Nanobody substitutions against a BlaI/MecI/CopY family regulator

The target is a BlaI/MecI/CopY family transcriptional regulator from Enterococcus sp. HY326.

Target sequence, possibly one domain of the protein: MDRLTKRERQILEVFWRTNQPLSIADVIEQDPDLNKNTVAAVVKKLFVNNLLEIGGIGYNKTALTRQYLPTISEEQFIAQEMSQDSLSKLVTNFIDTTKDMESLNELEKQILERKKLIKKDRN

Starting nanobody, numbered sequentially rather than by an antibody scheme: EVQLQASGGGLVQAGGSLRLSCAASRSISSFLYMGWYRQAPGKQRELVASITSSGIIYYPDSVKGRFAISRDNAENTVYLQMNSLKPEDTAVYYCNTADRGYKQFWGQGTQVTVSS

Computed backbone of the complex, before any changes:
Amino acid sequence: MDRLTKRERQILEVFWRTNQPLSIADVIEQDPDLNKNTVAAVVKKLFVNNLLEIGGIGYNKTALTRQYLPTISEEQFIAQEMSQDSLSKLVTNFIDTTKDMESLNELEKQILERKKLIKKDRN
Amino acid sequence: EVQLQASGGGLVQAGGSLRLSCAASRSISSFLYMGWYRQAPGKQRELVASITSSGIIYYPDSVKGRFAISRDNAENTVYLQMNSLKPEDTAVYYCNTADRGYKQFWGQGTQVTVSS
Repeated sequence: MDRLTKRERQILEVFWRTNQPLSIADVIEQDPDLNKNTVAAVVKKLFVNNLLEIGGIGYNKTALTRQYLPTISEEQFIAQEMSQDSLSKLVTNFIDTTKDMESLNELEKQILERKKLIKKDRN
Repeated sequence: EVQLQASGGGLVQAGGSLRLSCAASRSISSFLYMGWYRQAPGKQRELVASITSSGIIYYPDSVKGRFAISRDNAENTVYLQMNSLKPEDTAVYYCNTADRGYKQFWGQGTQVTVSS
């Protein structure tokens, strides 16, 4: 699933910004311009393509209500569409322009921890 | 038929910790998700943690940072580590899953009581 339509991206963005398991009804509540049949079809497509997974079951009055979570973050989805060179340039630009020392310290910590894991896996 | 057994509940003082376990009668790698729910008297059952088949984890804001879900596929067990417990966490805790046919299975529940 390398290309999403505008409508498919719109629906996936609801999952990213809400940060909780959502049913189809929940998606419609968040974006009233969407109709139920469209949301149902798109959610099914996203689920089949592993961009959504089941993360809960609802107790609504009428029936079983599947609740979905995205499998990757918006940042991860965008990063997957970028070349490794472009991604490196984006990270370098952030490091070069940020004025937030706390962000830099946290990044350094994460980089060091990641390097430890990579060395361990090679053994 | 999948059987789930939840255990590890008990009485604990506020600020304390408990670890719940949910042992499954089948391989947990075949489930669509594993979840922990809780239900206090007179309230609806609410989701407090879930882990999807690929390992995506969710917590509601009420427990985020205090609860941690994990799984051990070799033991067919899902855990809920509960830290910094508050009296409002008092409830019966249930584990839950669904198979590929979307059939749900529920554990019996384990009582957690947090005193002030």

All structures and effects on binding described here are computed predictions, not measurements.

1. Q: In the binder's CDR2, S54 hydrogen-bonds to target E53 through its backbone and side chain. Does S54->I disrupt the binder's association with the target? A: Yes, predicted association is severely disrupted, and the candidate has no reliable placement. Isoleucine lacks serine's hydroxyl and probably crowds the glutamate. The starting design remains the running best.

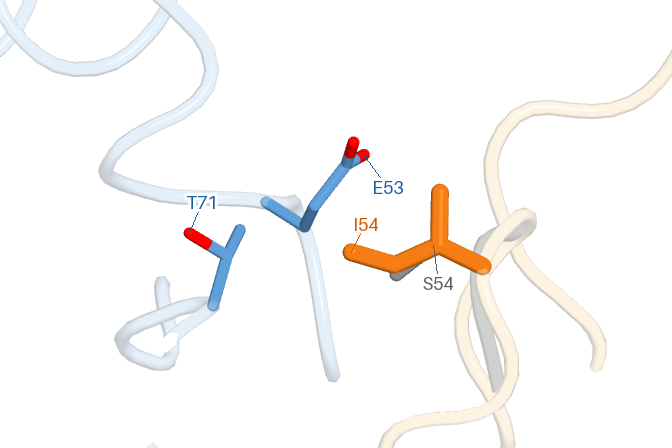
Binder S54->I near target E53 and T71, with the old side chain gray, the new one orange and target residues blue. Only one of the repeated predictions is pictured each time, with dashes for its possible hydrogen bonds; the description keeps to bonds found in a majority of the models.

2. Q: Binder S53, also in CDR2, only grazes target E53, the partner of binder S54. Does S53->G with S54->T reduce affinity? A: Yes, predicted affinity seems to decrease, and the binding geometry becomes uncertain. Glycine may loosen the loop or threonine may fit poorly, but this candidate cannot separate the two. Neither is kept.

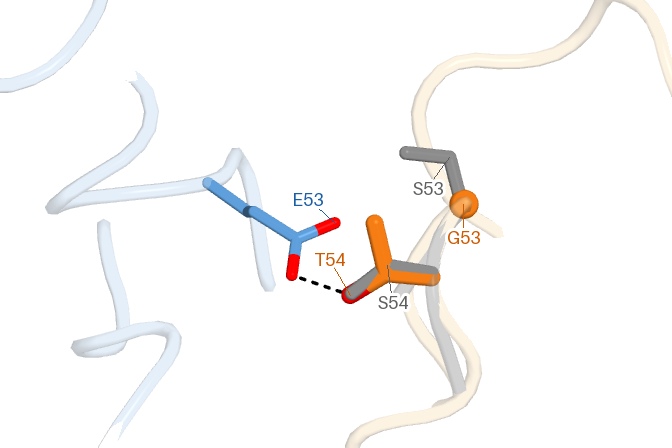
Binder S53->G and S54->T beside target E53.

3. Q: Binder T52 in CDR2 rests against target E53 and hydrogen-bonds to it, while Q104 in CDR3 contacts target I57. Would you expect T52->R with Q104->E to help the binder engage? A: No, the pair should greatly hinder modelled engagement, and is dropped. No dependable complex emerges. Arginine may be too long for threonine's niche, or glutamate's charge may suit the nonpolar isoleucine poorly.

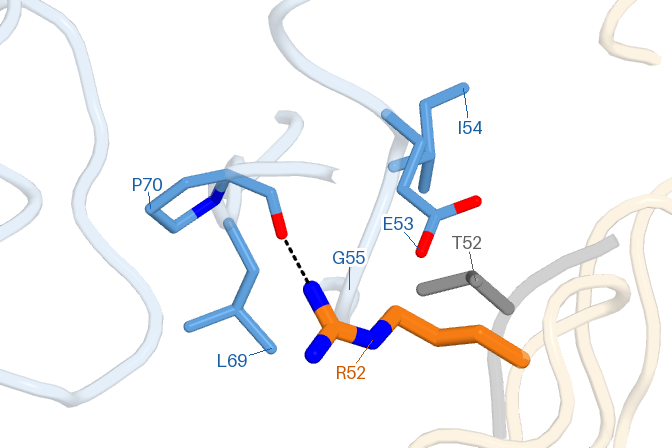
Binder T52->R among target E53, I54, G55, L69 and P70.

4. Q: Binder S54 offers its hydroxyl to target E53. Is a candidate with S54->T alone likely to gain or lose affinity? A: It is likely to lose much of its predicted affinity, so serine stays. The binder cannot be placed with confidence, even without the glycine of candidate 2. Since threonine keeps a hydroxyl, its extra methyl group probably disturbs the fit or the loop's shape.

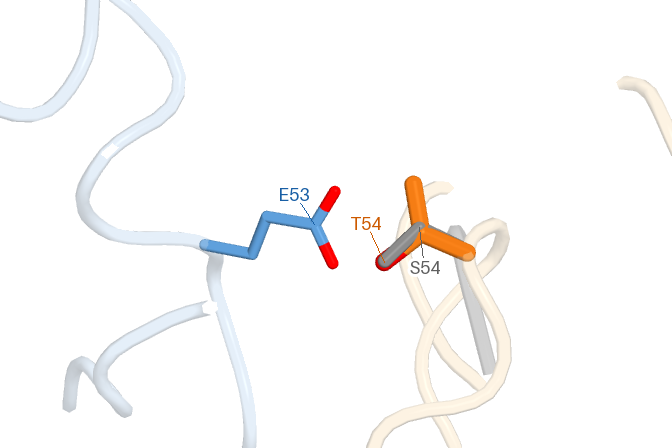
Binder S54->T overlaid on the earlier design's pose, beside target E53.

5. Q: Binder S50 in CDR2 hydrogen-bonds to the backbone of target G55, and Y102 in CDR3 lies against target I54 and R66. Does S50->D with Y102->D damage binding? A: It does; predicted binding suffers heavily, and both are discarded. The pose is unresolved. Burying a charge against the target's strand and removing an aromatic ring are both plausible causes.

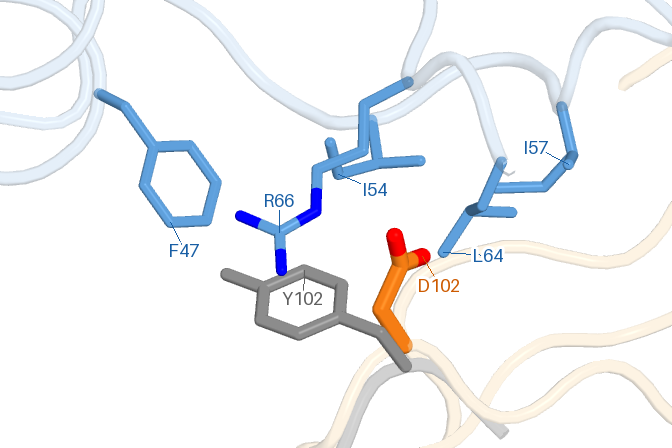
Binder Y102->D overlaid on the earlier pose, with target F47, I54, I57, L64 and R66.

6. Q: Binder S53 makes only glancing contact with target E53. Might the S53->H candidate be expected to bind more poorly? A: No; predicted binding is similar. Histidine also just brushes the glutamate, suggesting that this position has room to spare. The running best is unchanged.

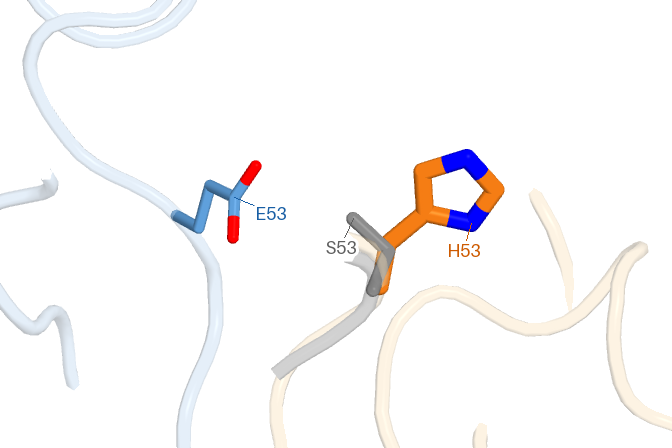
Binder S53->H next to target E53.

7. Q: Binder T52 meets target E53 through both packing and a hydrogen bond. Does T52->V disrupt association? A: Yes, modelled association is badly disrupted, leaving no trustworthy pose. Valine has nearly threonine's shape but no hydroxyl, so the hydrogen bond is probably what matters. Threonine stays.

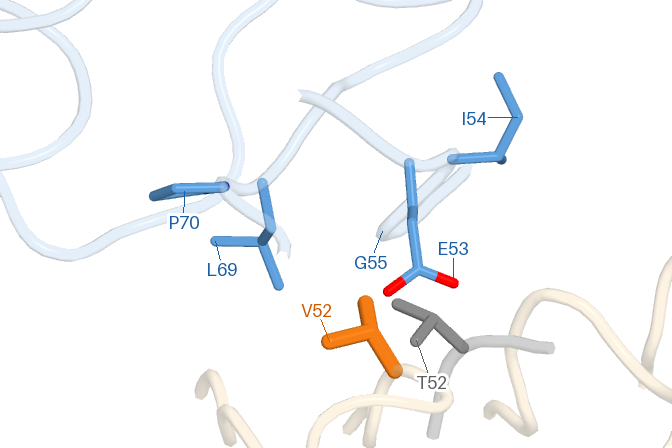
Binder T52->V among target E53, I54, G55, L69 and P70.

8. Q: Binder L32 in CDR1 leans on target I54, and binder Q104 on target I57. Does L32->P with Q104->K reduce affinity? A: Yes, predicted affinity seems to fall sharply, and neither is kept. The new contacts cannot be read reliably. Proline could distort CDR1, while lysine brings a charge to a nonpolar contact.

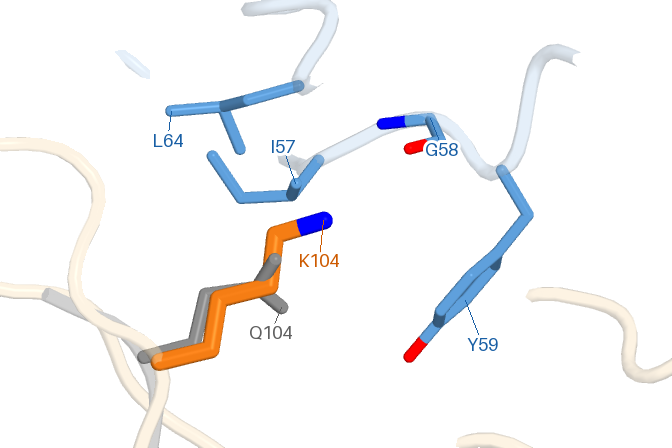
Binder Q104->K overlaid on the earlier pose, with target I57, G58, Y59 and L64.

9. Q: Binder S53 sits at the fringe of target E53. Would you expect S53->K to help the binder engage? A: Yes, it is predicted to help, and this candidate becomes the running best. Lysine still scarcely touches the glutamate, while binder Q104 gains contact with target L64. Attraction between opposite charges at a distance could explain why lysine helps where the mostly uncharged histidine does not, though no salt bridge appears.

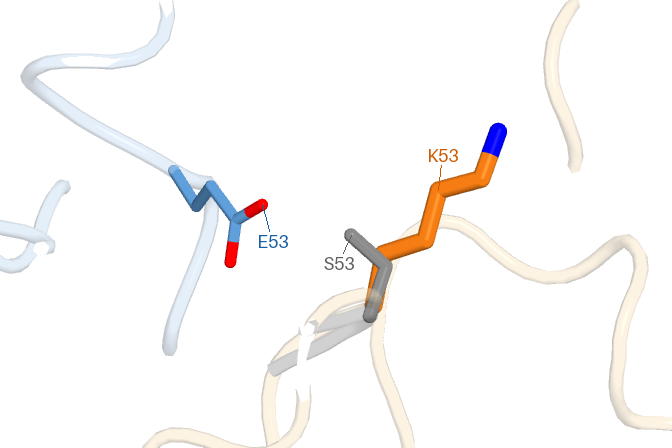
Binder S53->K next to target E53.

10. Q: In the running best, Y58 of CDR2 spreads across target N19, Q20, P21 and L69. Is the Y58->D candidate likely to gain or lose affinity? A: A large loss is predicted, with no settled binding geometry. A short, charged aspartate probably cannot replace a broad ring spanning the target's loop and neighboring strand. Tyrosine is retained.

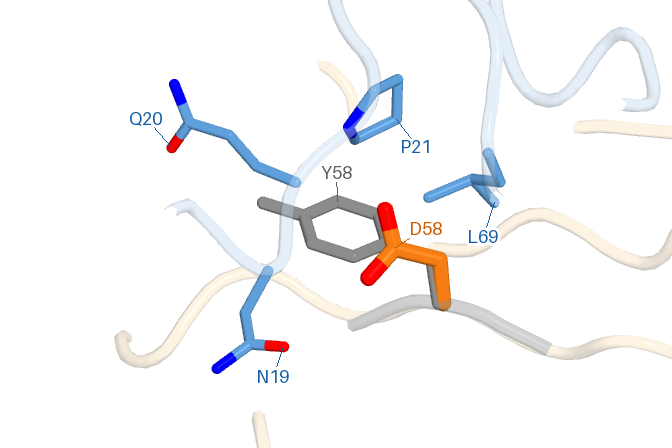
Binder Y58->D overlaid on the earlier pose, with target N19, Q20, P21 and L69.

11. Q: Binder Y33 in CDR1 lies along target I54, G55, G56 and I57, and binder I56 in CDR2 touches target T71. Assess whether Y33->N with I56->L damages binding. A: It does; computed binding suffers greatly, and the pair is dropped. No convincing pose remains. Losing the ring over the glycines is a plausible cause, but leucine's different branching may also contribute.

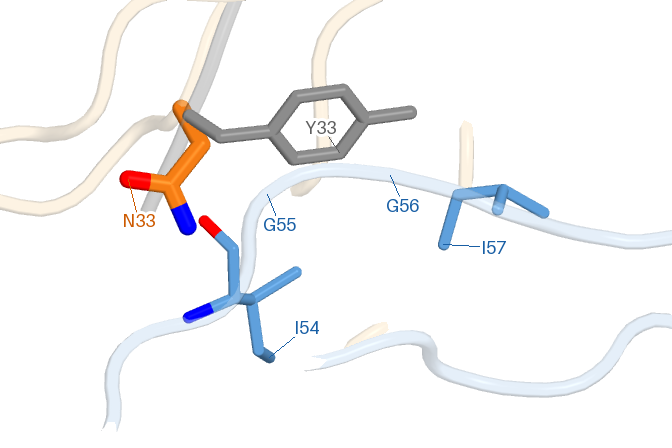
Binder Y33->N overlaid on the earlier pose, along target I54 to I57.

12. Q: Binder I56 rests on T71 in a target loop. Might the I56->R candidate be expected to bind more poorly? A: Yes, poorer binding is expected, so isoleucine stays. Arginine lies against target P70 and hydrogen-bonds to its backbone, but the contact with target T71 goes, and binder Y58 loses target L69. The new bond apparently does not repay the disturbed packing.

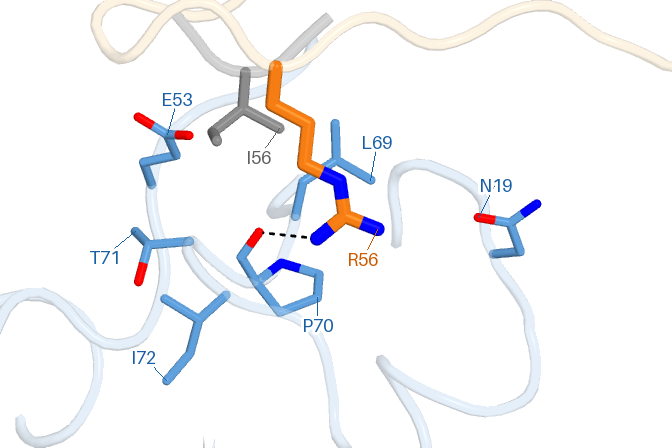
Binder I56->R among target N19, E53, L69, P70, T71 and I72.

13. Q: Binder Y33 covers the target strand from I54 to I57. Does Y33->R alone disrupt association? A: Yes, predicted association is strongly disrupted, and the binder's position becomes uncertain. The target's glycines leave a flat stretch of backbone that probably suits an aromatic ring better than a flexible, charged chain. The running best stands.

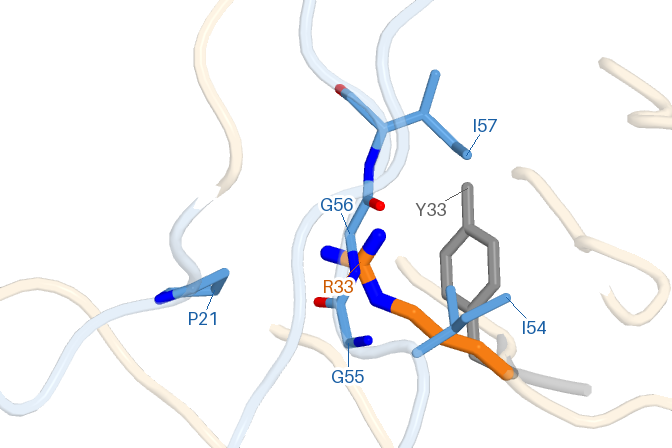
Binder Y33->R overlaid on the earlier pose, with target P21 and I54 to I57.

14. Q: Binder S54 hydrogen-bonds to target E53, and binder I56 contacts target T71. Does S54->R with I56->E reduce affinity? A: Yes, modelled affinity seems to drop steeply, with no reliable complex, and both are discarded. The result fits a need for a small residue at binder position 54, even when the replacement's charge complements the target, but the added glutamate may share responsibility.

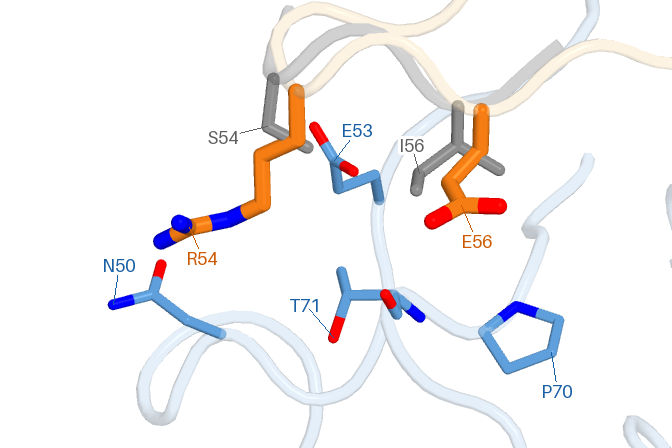
Binder S54->R and I56->E with target N50, E53, P70 and T71.

15. Q: Binder I56 touches target T71, while A98 in CDR3 has no consistent target contact. Would you expect I56->K with A98->M to help the binder engage? A: No, predicted engagement seems unaffected, and the pair is not carried forward. Lysine only skims target E53, L69 and P70, and binder Y58 loses target L69, while methionine settles against target I54 and I57. A gain at one site may offset a loss at the other.

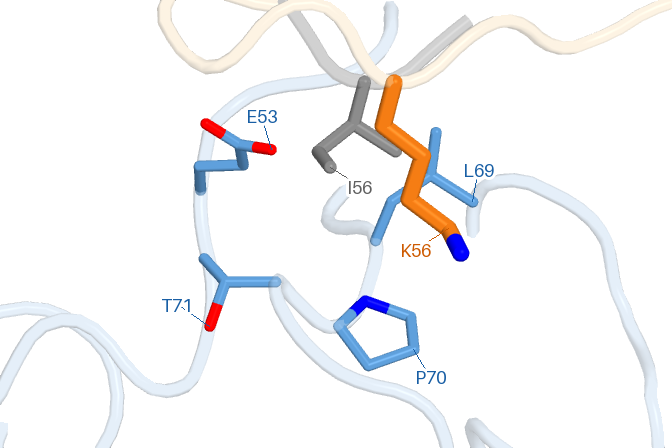
Binder I56->K near target E53, L69, P70 and T71.

16. Q: Binder Q104 in CDR3 contacts target I57 and L64. Assess whether the Q104->N candidate is likely to gain or lose affinity. A: It is predicted to gain affinity, and the substitution joins S53->K in the running best. Asparagine touches the same residues, so the contacts do not explain the gain. The shorter amide may simply be easier to hold in place.

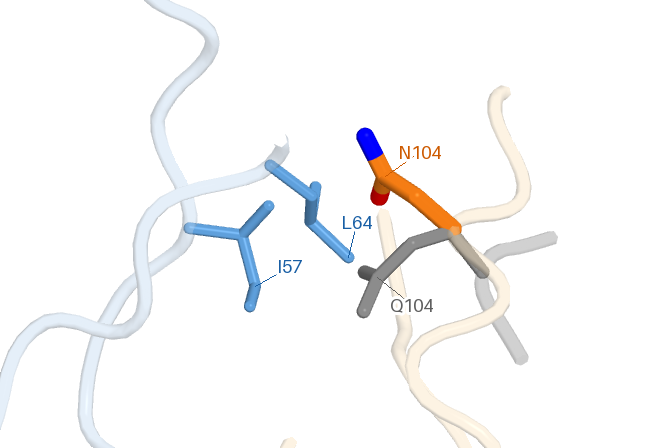
Binder Q104->N beside target I57 and L64.

17. Q: In the running best's CDR3, A98 now touches target I57, and Y102 lies against target L64 and R66. Does A98->M with Y102->F damage binding? A: It doesn't; predicted binding improves, and both enter the running best. Methionine meets target I54 and R66, phenylalanine meets target R66 and the helix residue F47, and binder T52 gains target L69. Fuller nonpolar packing is the likely reason, though neither substitution can be credited alone.

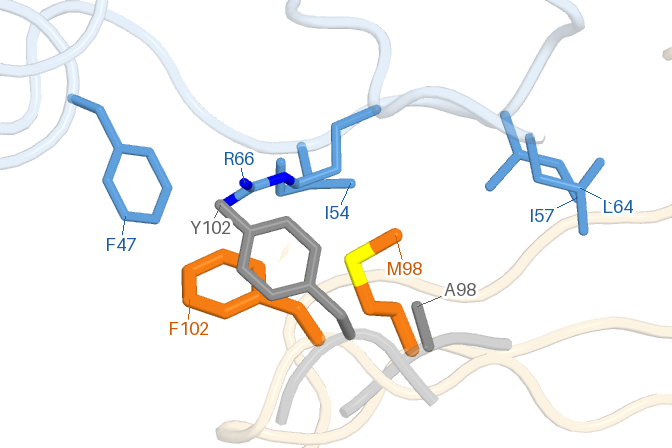
Binder A98->M and Y102->F among target F47, I54, I57, L64 and R66.

18. Q: Binder M98 nestles against target I54 and R66. Might the M98->D candidate be expected to bind more poorly? A: Yes, poorer binding is expected, and methionine stays. Aspartate forms a salt bridge with target R66 but gives up target I54, and binder F102 loses target F47. The nonpolar packing here seems to be worth more than the charge pair.

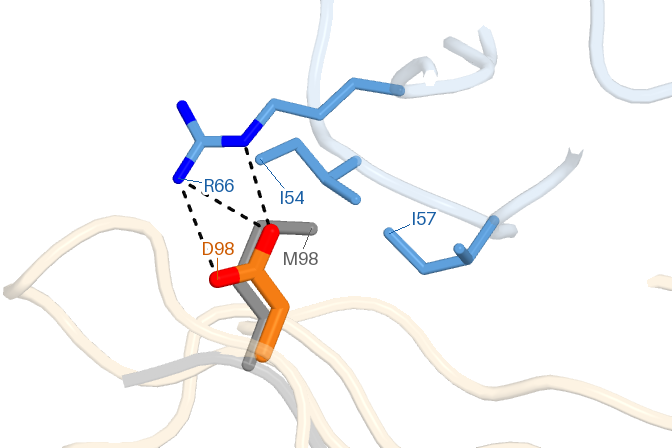
Binder M98->D with target I54, I57 and R66.

The overall best is candidate 17, which carries S53->K, A98->M, Y102->F and Q104->N. Its interface is modelled with confidence, and it is predicted to bind far better than the starting design.

Final sequence: EVQLQASGGGLVQAGGSLRLSCAASRSISSFLYMGWYRQAPGKQRELVASITKSGIIYYPDSVKGRFAISRDNAENTVYLQMNSLKPEDTAVYYCNTMDRGFKNFWGQGTQVTVSS

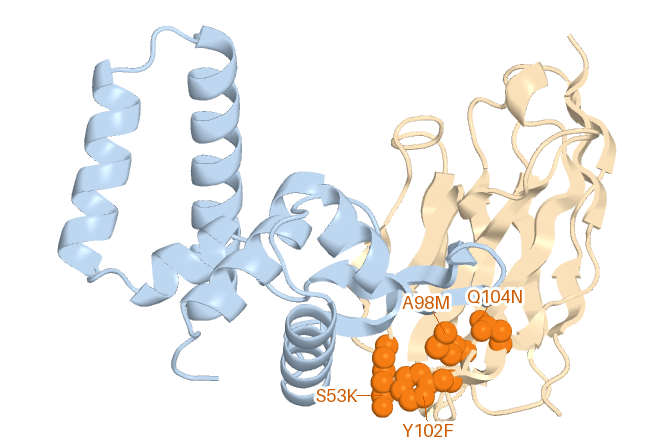
The final complex, with the target pale blue, the binder pale orange and side chains that differ from the start as orange spheres.

The predictions favor a binder that grips the target strand from E53 to I57. Binder T52 and S54 supply small hydroxyl side chains for target E53, and binder Y33 lays a ring over the strand's glycines. Binder S50 and framework Y37 hydrogen-bond to the strand's backbone, while L32 and framework W106 cover its isoleucines, though none of these four is tested alone. Beside the strand, the favored binder residues are an aromatic Y58 against target Q20 and P21, and a nonpolar I56 against target T71.

Around that core, the predictions prefer lysine at binder position 53, asparagine at 104 beside target I57, and the nonpolar pair M98 and F102 against target F47, I54 and R66. They disfavor enlarging binder S54, removing the hydroxyl of T52, replacing the rings of Y33 or Y58 with charged side chains, and trading the packing at binder positions 56 or 98 for a hydrogen bond or salt bridge.